How does a small protein grip a helical surface where greasy and charged groups lie side by side? It has to cover valines, leucines and aromatic rings while leaving the neighbouring polar groups either a partner or access to water. That is the problem posed by our target, a HEPN domain-containing protein from Thermoplasmata.

The target sequence is: MESDKTEDEKVQEYYNLSLVYLKSAEVSLERGLYEPALFNAIHALELALKSALLKRQPSSWKTHNVGGIFSKLFKSEVNDEDCRRINVILSKYNLPRYPSNYLPDATEIKRDIAFIKRIIYDIIPELIRS

We start from this 94-residue minibinder: DDENLTAEEKEKIIEAKVEEINKYFMKERKKGAKKPKKGSLFEYIKFNKVFKLLYKRLEILLKYFKALDDGDKDKAKKLKKKLKKAKKKVKKAL

This is the structural model for those sequences.
């Protein structure tokens, strides 16, 4: 049997991959490893947003401006404050691959991860539902 | 036998794999502190072969445990083979 994937299967794969990175972020956070937790959570957010982009407009999923395109495409489904906050997190936490001067405290990281979890668990599933 | 693993045992196995990822992450962060590089976090993870292998192993492990929990023996058998290959690739890369 062929293993060719439909577009809906690819959407689900991106979403499931976002959950893998989110699991990694949650474990890291429980261990007090805030920098790995932050990187994994941001990566999870980007993957979840890409799943929604692929669902709505398959030609857009290769964008490097995931937050901007998401806000444009989902303007009527996701309130402006959540879209703004997504873009602040993606831009604010656009760290270089290696150490930078930005080291948010644990409270800030926990708050951002809680927001990311709400987007991934509560918002994105509704946007990728068939 | 993996079918006899409790939820707690599965969680500890998952946590151990995440700790390996964190160990490698901290190693790469120390290297970067000496020689800062440009690029986004997303692009770094996407193209870093060791991170890719570590995350692929974690993905397969989670799918395998889900297949076991669902009682889907055929899927679990396929995923166990994939997990074995992923484990070997990680060991070789590290």
């Amino acid at each position: 049997m062929e293993s060719d994937k439909t577009e809906d299967e690819k959407v689900q794969e991106y979403y499931n991959l976002s959950l893998v990175y989110l699991k990694s972020a949650e474990v890291s956070l429980e261990r007090g490893l805030y920098e790995p937790a932050l990187f994994n959570a941001i990566h999870a957010l980007e993957l979840a947003l890409k799943s929604a982009l692929l669902k709505r407009q398959p030609s857009s999923w290769k964008t490097h401006n995931v937050g901007g395109i998401f806000s444009k495409l989902f303007k009527s489904e996701v309130n402006d404050e959540d879209c703004r906050r997504i873009n602040v997190i993606l831009s604010k936490y656009n760290l270089p691959r290696y150490p930078s001067n930005y080291l948010p405290d644990a409270t800030e990281i926990k708050r951002d991860i809680a927001f990311i979890k709400r987007i991934i668990y509560d918002i994105i599933p509704e946007l990728i539902r068939s | 036998d993996d079918e006899n693993l409790t939820a707690e045992e599965k969680e500890k196995i998952i946590e151990a794999k995440v700790e390996e990822i964190n160990k490698y992450f901290m190693k790469e962060r120390k290297k970067g502190a000496k020689k800062p590089k440009k690029g986004s976090l997303f692009e770094y993870i996407k193209f870093n072969k060791v991170f890719k292998l570590l995350y692929k192993r974690l993905e397969i492990l989670l799918k395998y445990f889900k297949a076991l929990d669902d009682g889907d023996k055929d899927k679990a058998k396929k995923l166990k083979k994939k997990l074995k290959k992923a484990k070997k690739k990680v060991k070789k890369a590290l």

The binder's first helix runs along target Lys23, Val27, Arg31 and Glu35, its second lies near Phe39 and His43, and its third covers Val20 and Tyr21. Every structure and every effect on binding here is computed by modelling, and none is measured.

## Round 1: Position 45

What happens when binder Ile45 changes to its isomer, Leu? Predicted binding is improved. In the second helix, the isoleucine has no steady contact, whereas leucine rests against target Phe39. Moving the branch one carbon outward probably helps it reach the ring. Binder Tyr55 also gains a hydrogen bond to target Ser24, while contacts with target Tyr98 and Pro99 are lost. Leu45 enters the working design.

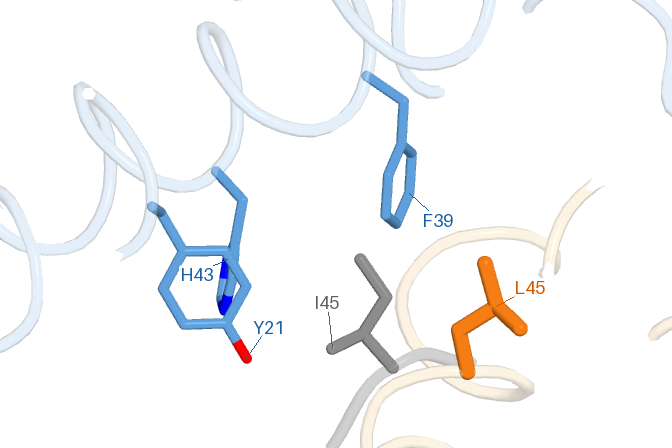
Ile45 to Leu beside target Tyr21, Phe39 and His43, with the old side chain gray, the new one orange and target residues blue. The close-ups each come from a single predicted structure, whose polar contacts are dashed; a bond that most other predictions lack is treated as absent in the text.

## Round 2: Position 41

And binder Leu41 to Tyr, one turn away? The variant comes out behind in the prediction. Leucine lies against target Phe39, but the tyrosine only grazes Pro96 and Arg97. A hydrophobic contact seems to be given up for little return, and Leu41 stays.

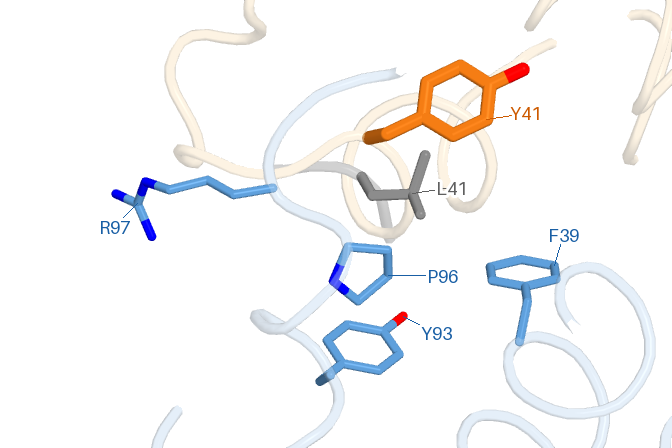
Leu41 to Tyr, with target Phe39, Tyr93, Pro96 and Arg97.

## Round 3: Positions 42 and 59

Suppose we make binder Phe42 to Asn together with Glu59 to Val? The modelled interface deteriorates sharply, and the binder can no longer be placed reliably. Phe42 had touched target Phe39, His43, Glu46 and Tyr93, while Glu59 lay on Val20. Small, polar asparagine may cover that aromatic patch poorly, but either edit could be responsible. Neither is kept.

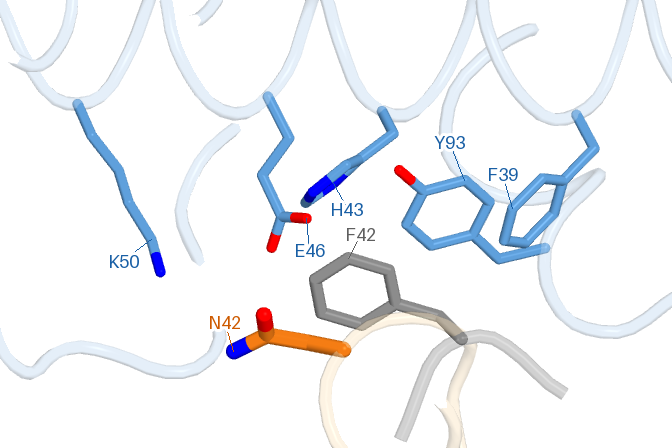
Phe42 to Asn, laid onto the earlier pose, with target Phe39, His43, Glu46 and Tyr93.

## Round 4: Positions 25 and 58

What about binder Phe25 to Met with Leu58 to Arg? Predicted binding is greatly reduced, with no trustworthy pose. Phe25 had covered target Glu35, Pro36 and Phe39, and Leu58 had covered Val20. Losing a flat ring could hurt, as could pressing a charge against valine. The working design stands.

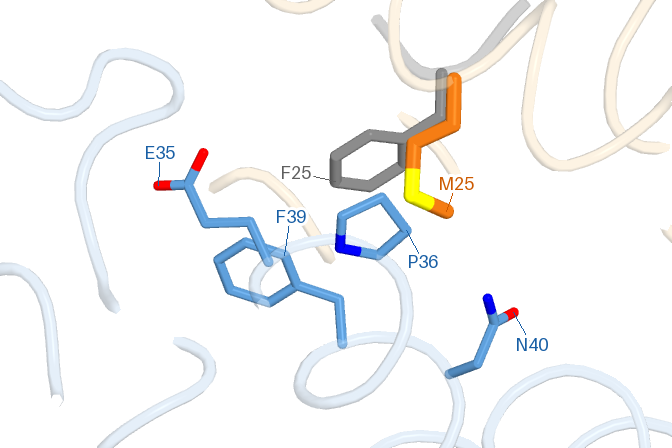
Phe25 to Met, with target Glu35, Pro36, Phe39 and Asn40.

## Round 5: Positions 15 and 36

How does the binder respond to Glu15 to Lys and Pro36 to Ala? Predicted binding is essentially unchanged. Glu15 pairs with target Arg31 but sits near the like charge of Glu30. Lysine pairs with Glu30 instead and still touches Val27, so one salt bridge replaces another. In the loop, Pro36 only brushes target Arg97, whereas alanine touches Tyr98 and hydrogen bonds to it through the backbone. With no net gain, both edits are dropped.

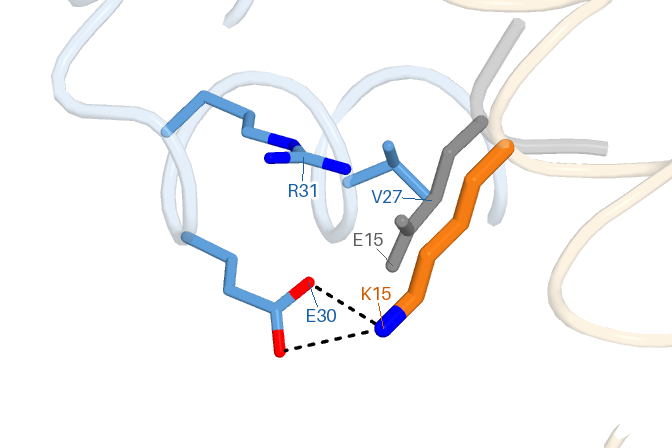
Glu15 to Lys, with target Val27, Glu30 and Arg31.

## Round 6: Positions 25 and 62

What follows from binder Phe25 to Tyr and Leu62 to Met? This variant is expected to be a stronger binder. Tyrosine keeps the ring against target Glu35, Pro36 and Phe39 and adds a hydrogen bond to Glu35. Methionine covers target Val20 and Lys23, as leucine did, and binder Leu41 and Tyr44 gain contact with Arg97. The new hydrogen bond is a plausible cause, though the edits are not separated. Both are carried forward.

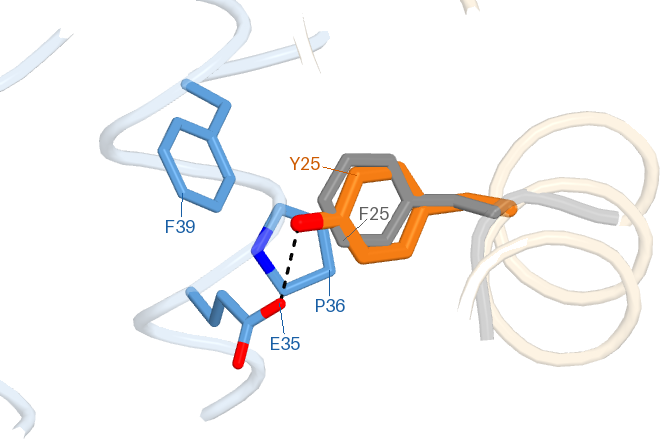
Phe25 to Tyr, with target Glu35, Pro36 and Phe39.

## Round 7: Position 51

Now, what of binder Phe51 to Met, in the third helix? It falls far behind in the prediction. The phenylalanine hardly meets target Asn40, and methionine does reach Phe39, but the binder shifts. Its Phe42 loses target Phe39, Lys46 loses His43, and Leu41 loses Arg97. Perhaps the ring braces the binder's own helices. We keep Phe51.

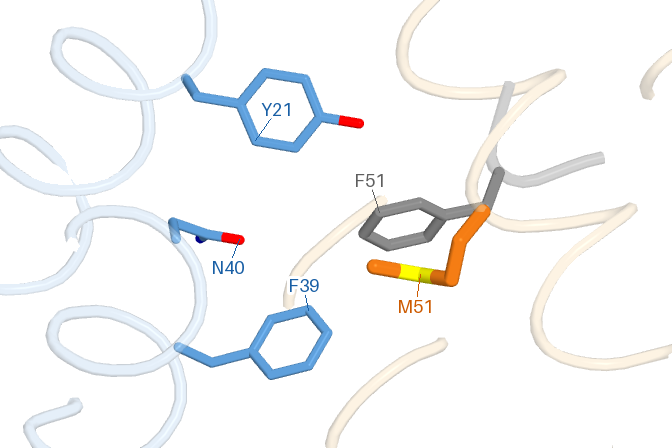
Phe51 to Met, with target Tyr21, Phe39 and Asn40.

## Round 8: Positions 42 and 59

Where do binder Phe42 to Tyr and Glu59 to Leu take us? Predicted binding is reduced. Tyrosine retains target Phe39, His43 and Tyr93 and adds hydrogen bonds to His43 and Glu46. Leucine keeps target Val20 but loses the contact Glu59 had with Leu17. That loss, or the cost of stripping water from polar groups, may outweigh the new bonds. Both edits are discarded.

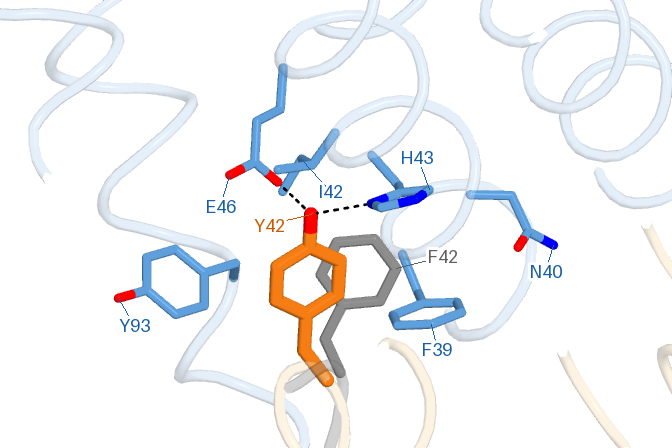
Phe42 to Tyr, with target Phe39, His43, Glu46 and Tyr93.

## Round 9: Positions 41 and 55

What if binder Leu41 to Tyr accompanies Tyr55 to Phe? The prediction is about level. Position 41 trades its contact with target Arg97 for a backbone-to-backbone hydrogen bond with Leu95. Without its hydroxyl, residue 55 loses hydrogen bonds to target Ser24 and Asn40, and its contact with Val20, yet rests on Tyr21, Ser24 and Asn40. The effects may be small or may cancel. Neither edit stays.

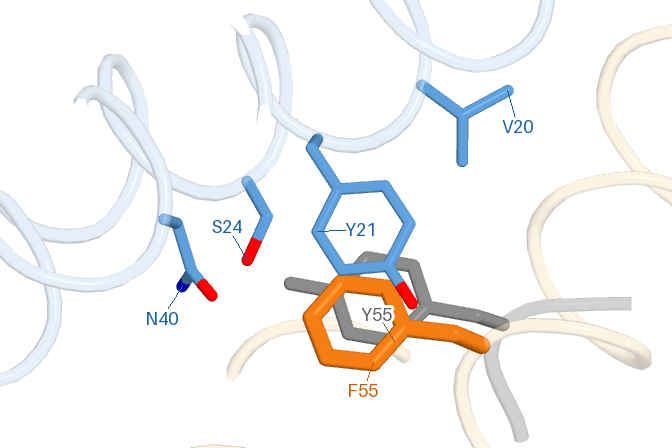
Tyr55 to Phe, with target Val20, Tyr21, Ser24 and Asn40.

## Round 10: Position 42

What does binder Phe42 to His do alone? Predicted binding holds steady. Histidine touches the same target Phe39, His43 and Tyr93 and adds a hydrogen bond to Tyr93. A polar ring apparently fits, though its bond may only repay the water it gives up. Phe42 remains.

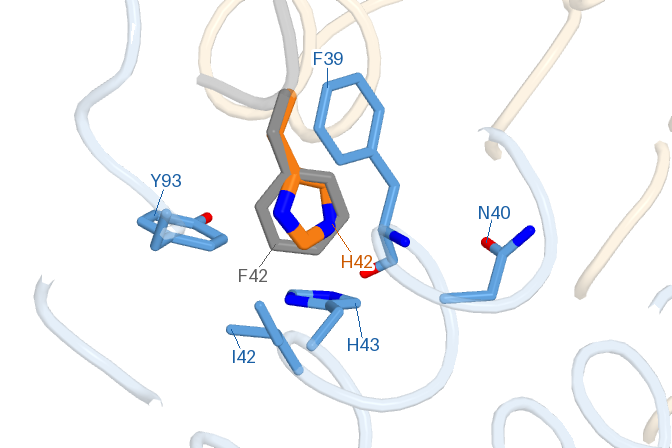
Phe42 to His, with target Phe39, His43 and Tyr93.

## Round 11: Positions 44 and 55

And binder Tyr44 to Gln with Tyr55 to Phe? The modelled interface is about as good as before. Glutamine loses the tyrosine's contact with target Arg97, which binder Leu41 also leaves. Phe55 stays on target Tyr21 and Ser24 without hydrogen bonding. This suggests that neither the Arg97 contacts nor the hydroxyl at 55 is essential. The working design is left alone.

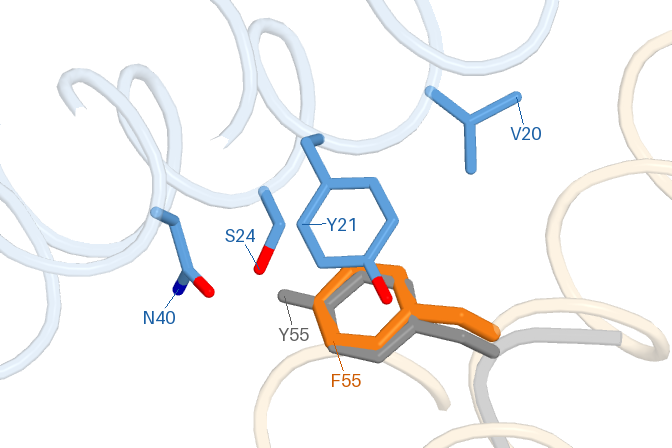
Tyr55 to Phe, with target Val20, Tyr21, Ser24 and Asn40.

## Round 12: Positions 18 and 22

What comes of binder Val18 to Tyr and Asn22 to Ser? We expect a much weaker binder. Valine sits on target Ser24 and Val27, and tyrosine extends this to Lys23 and Val20, hydrogen bonding to the latter's backbone. Serine keeps asparagine's bond to target Ser28 but loses Leu33. Meanwhile, binder Glu11 and Ile14 leave target Lys23, and Glu15 leaves Val27. The bulky ring may be levering the first helix away. We keep neither edit.

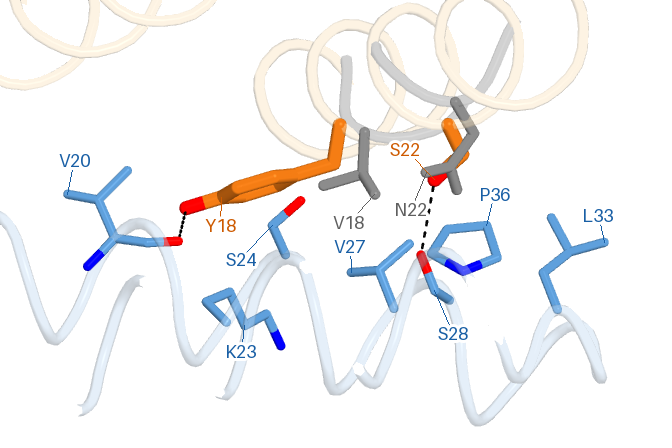
Val18 to Tyr and Asn22 to Ser, with target Val20, Lys23, Ser24, Val27, Ser28 and Leu33.

## Round 13: Position 42

How does binder Phe42 to Leu compare? Predicted binding is much the same. Leucine holds target Phe39 while letting go of His43 and Tyr93, so an aromatic ring appears optional here. The edit is not adopted.

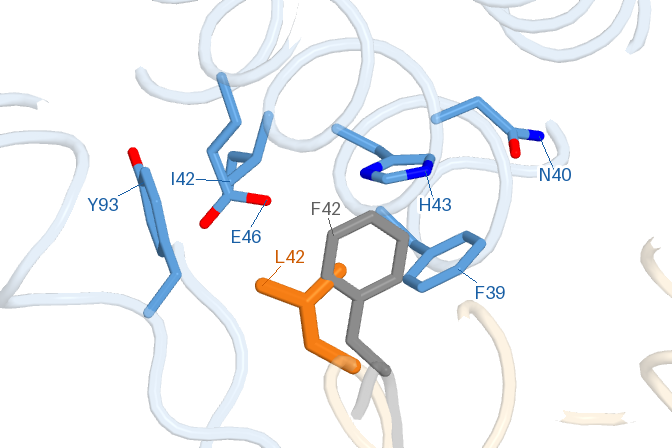
Phe42 to Leu, with target Phe39, His43 and Tyr93.

## Round 14: Positions 25 and 29

What happens with binder Tyr25 to Leu and Arg29 to Tyr? The modelled interface deteriorates badly. Leucine merely skims target Pro36 and Asn40, losing the hydrogen bond to Glu35 and the contact with Phe39. Tyr29 touches Glu35 but cannot replace arginine's salt bridge. Binder Glu15 also loses target Val27 and Arg31. Removing both polar partners of Glu35 at once is a likely problem, and the edits are set aside.

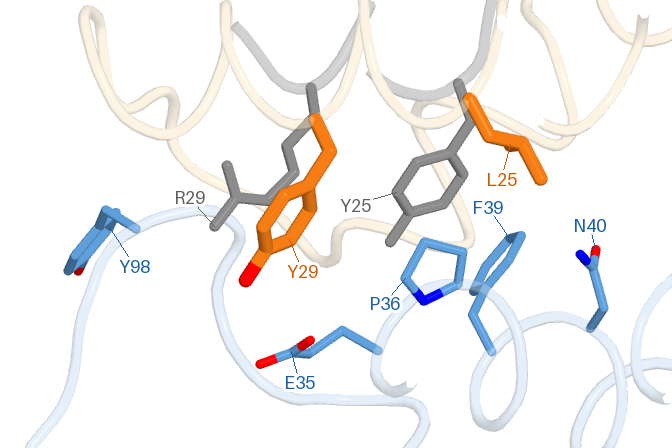
Tyr25 to Leu and Arg29 to Tyr, with target Glu35, Pro36, Phe39 and Asn40.

## Round 15: Position 11

What about binder Glu11 to Tyr, early in the first helix? Predicted binding drops steeply. The salt bridge to target Lys23 becomes a simple packing contact, and binder Tyr44 loses target Arg97. Because this edit comes alone, it suggests that charge pairing matters at this end of the helix. Glu11 stays.

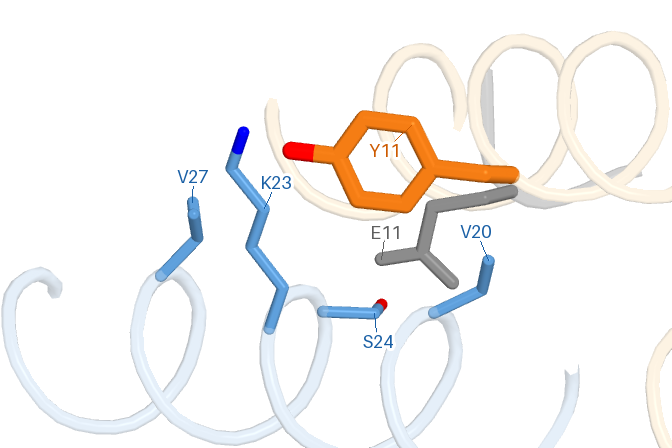
Glu11 to Tyr near target Val20, Lys23, Ser24 and Val27, with the old binder laid onto the new pose.

## Round 16: Positions 19 and 41

What if binder Glu19 to Asp is paired with Leu41 to Tyr? The pair comes out ahead in the prediction. Aspartate forms a salt bridge with target Arg31, which the glutamate scarcely reached. The pose shifts, and position 41 leaves target Arg97 to lie across Glu35, Pro36, Phe39 and Asn40, hydrogen bonding to Asn40 and, through its backbone, to Glu35. Binder Leu45 gains target Tyr21 and His43, while Tyr25 loses Pro36, Arg29 stops packing against Glu35, and Tyr44 leaves Arg97.

Tyr41 brought no predicted gain in rounds 2 and 9, so its value probably depends on the accompanying residues and this pose. Both edits join the working design.

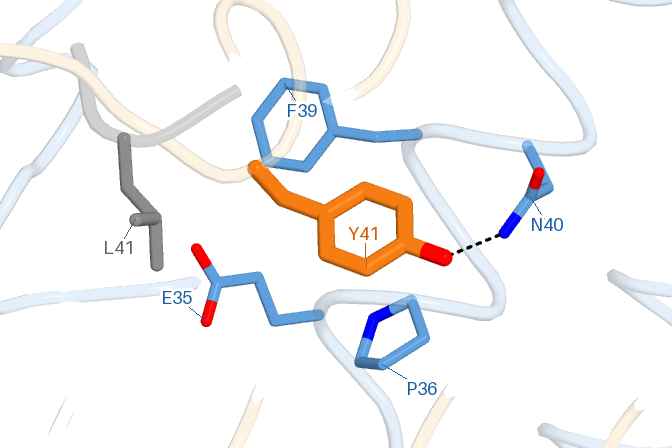
Leu41 to Tyr near target Glu35, Pro36, Phe39 and Asn40, with the old binder laid onto the new pose.

## Round 17: Positions 19 and 41

What do binder Asp19 to Gln and Tyr41 to His do? The result is expected to be a weaker binder. Neutral glutamine touches target Arg31 without a salt bridge, and histidine keeps none of the tyrosine's contacts. The pose moves again, with binder Leu45 leaving target Tyr21 and His43. Either loss could explain the decline, and Asp19 and Tyr41 remain.

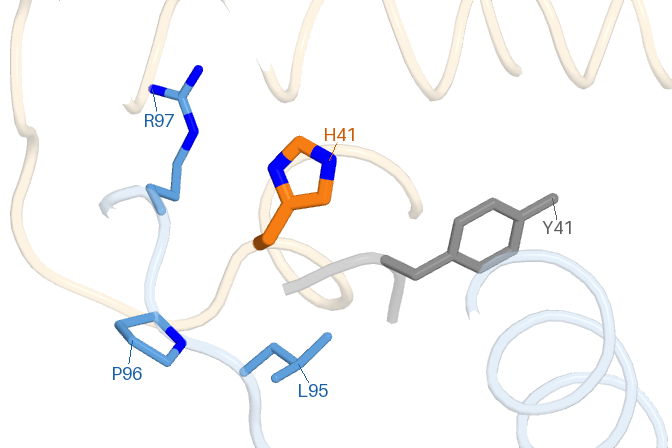
Tyr41 to His near target Leu95, Pro96 and Arg97, with the old binder laid onto the new pose.

## What does this target want?

The best design comes from round 16 and carries Glu19 to Asp, Phe25 to Tyr, Leu41 to Tyr, Ile45 to Leu and Leu62 to Met. It is far ahead of the start in the prediction, with a confidently modelled interface.

Its sequence is: DDENLTAEEKEKIIEAKVDEINKYYMKERKKGAKKPKKGSYFEYLKFNKVFKLLYKRLEILMKYFKALDDGDKDKAKKLKKKLKKAKKKVKKAL

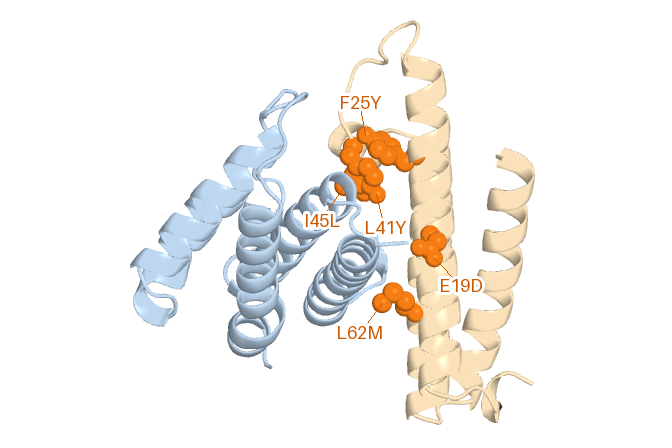
The final complex, with the target pale blue, the binder pale orange and side chains that differ from the start as orange spheres.

Along the binder's first helix, the predictions favor acids facing the target's bases: Glu11 for Lys23, and Asp19 for Arg31, which Glu15 also meets. They favor compact Val18 over target Ser24 and Val27, Asn22 at Ser28 and Leu33, and Tyr25 hydrogen bonding to Glu35.

In the second helix, they favor Leu45 against target Tyr21, Phe39 and His43, and Tyr41 across Glu35 to Asn40 when accompanied by Asp19. Binder position 42 accepted Phe, His or Leu before the pose shifted. In the third helix, they favor keeping Phe51, a ring at 55 over target Tyr21, and Leu58, Glu59 and Met62 around Val20.

The predictions argue against Tyr at binder position 11 and Met at 51. Less certainly, since these edits came in pairs, they argue against bulk at 18, losing the ring at 25, a charge at 58, and Asn or Tyr at 42 with a hydrophobic residue at 59. An added contact is no guarantee of better predicted binding, so always check what the rest of the interface gives up for it.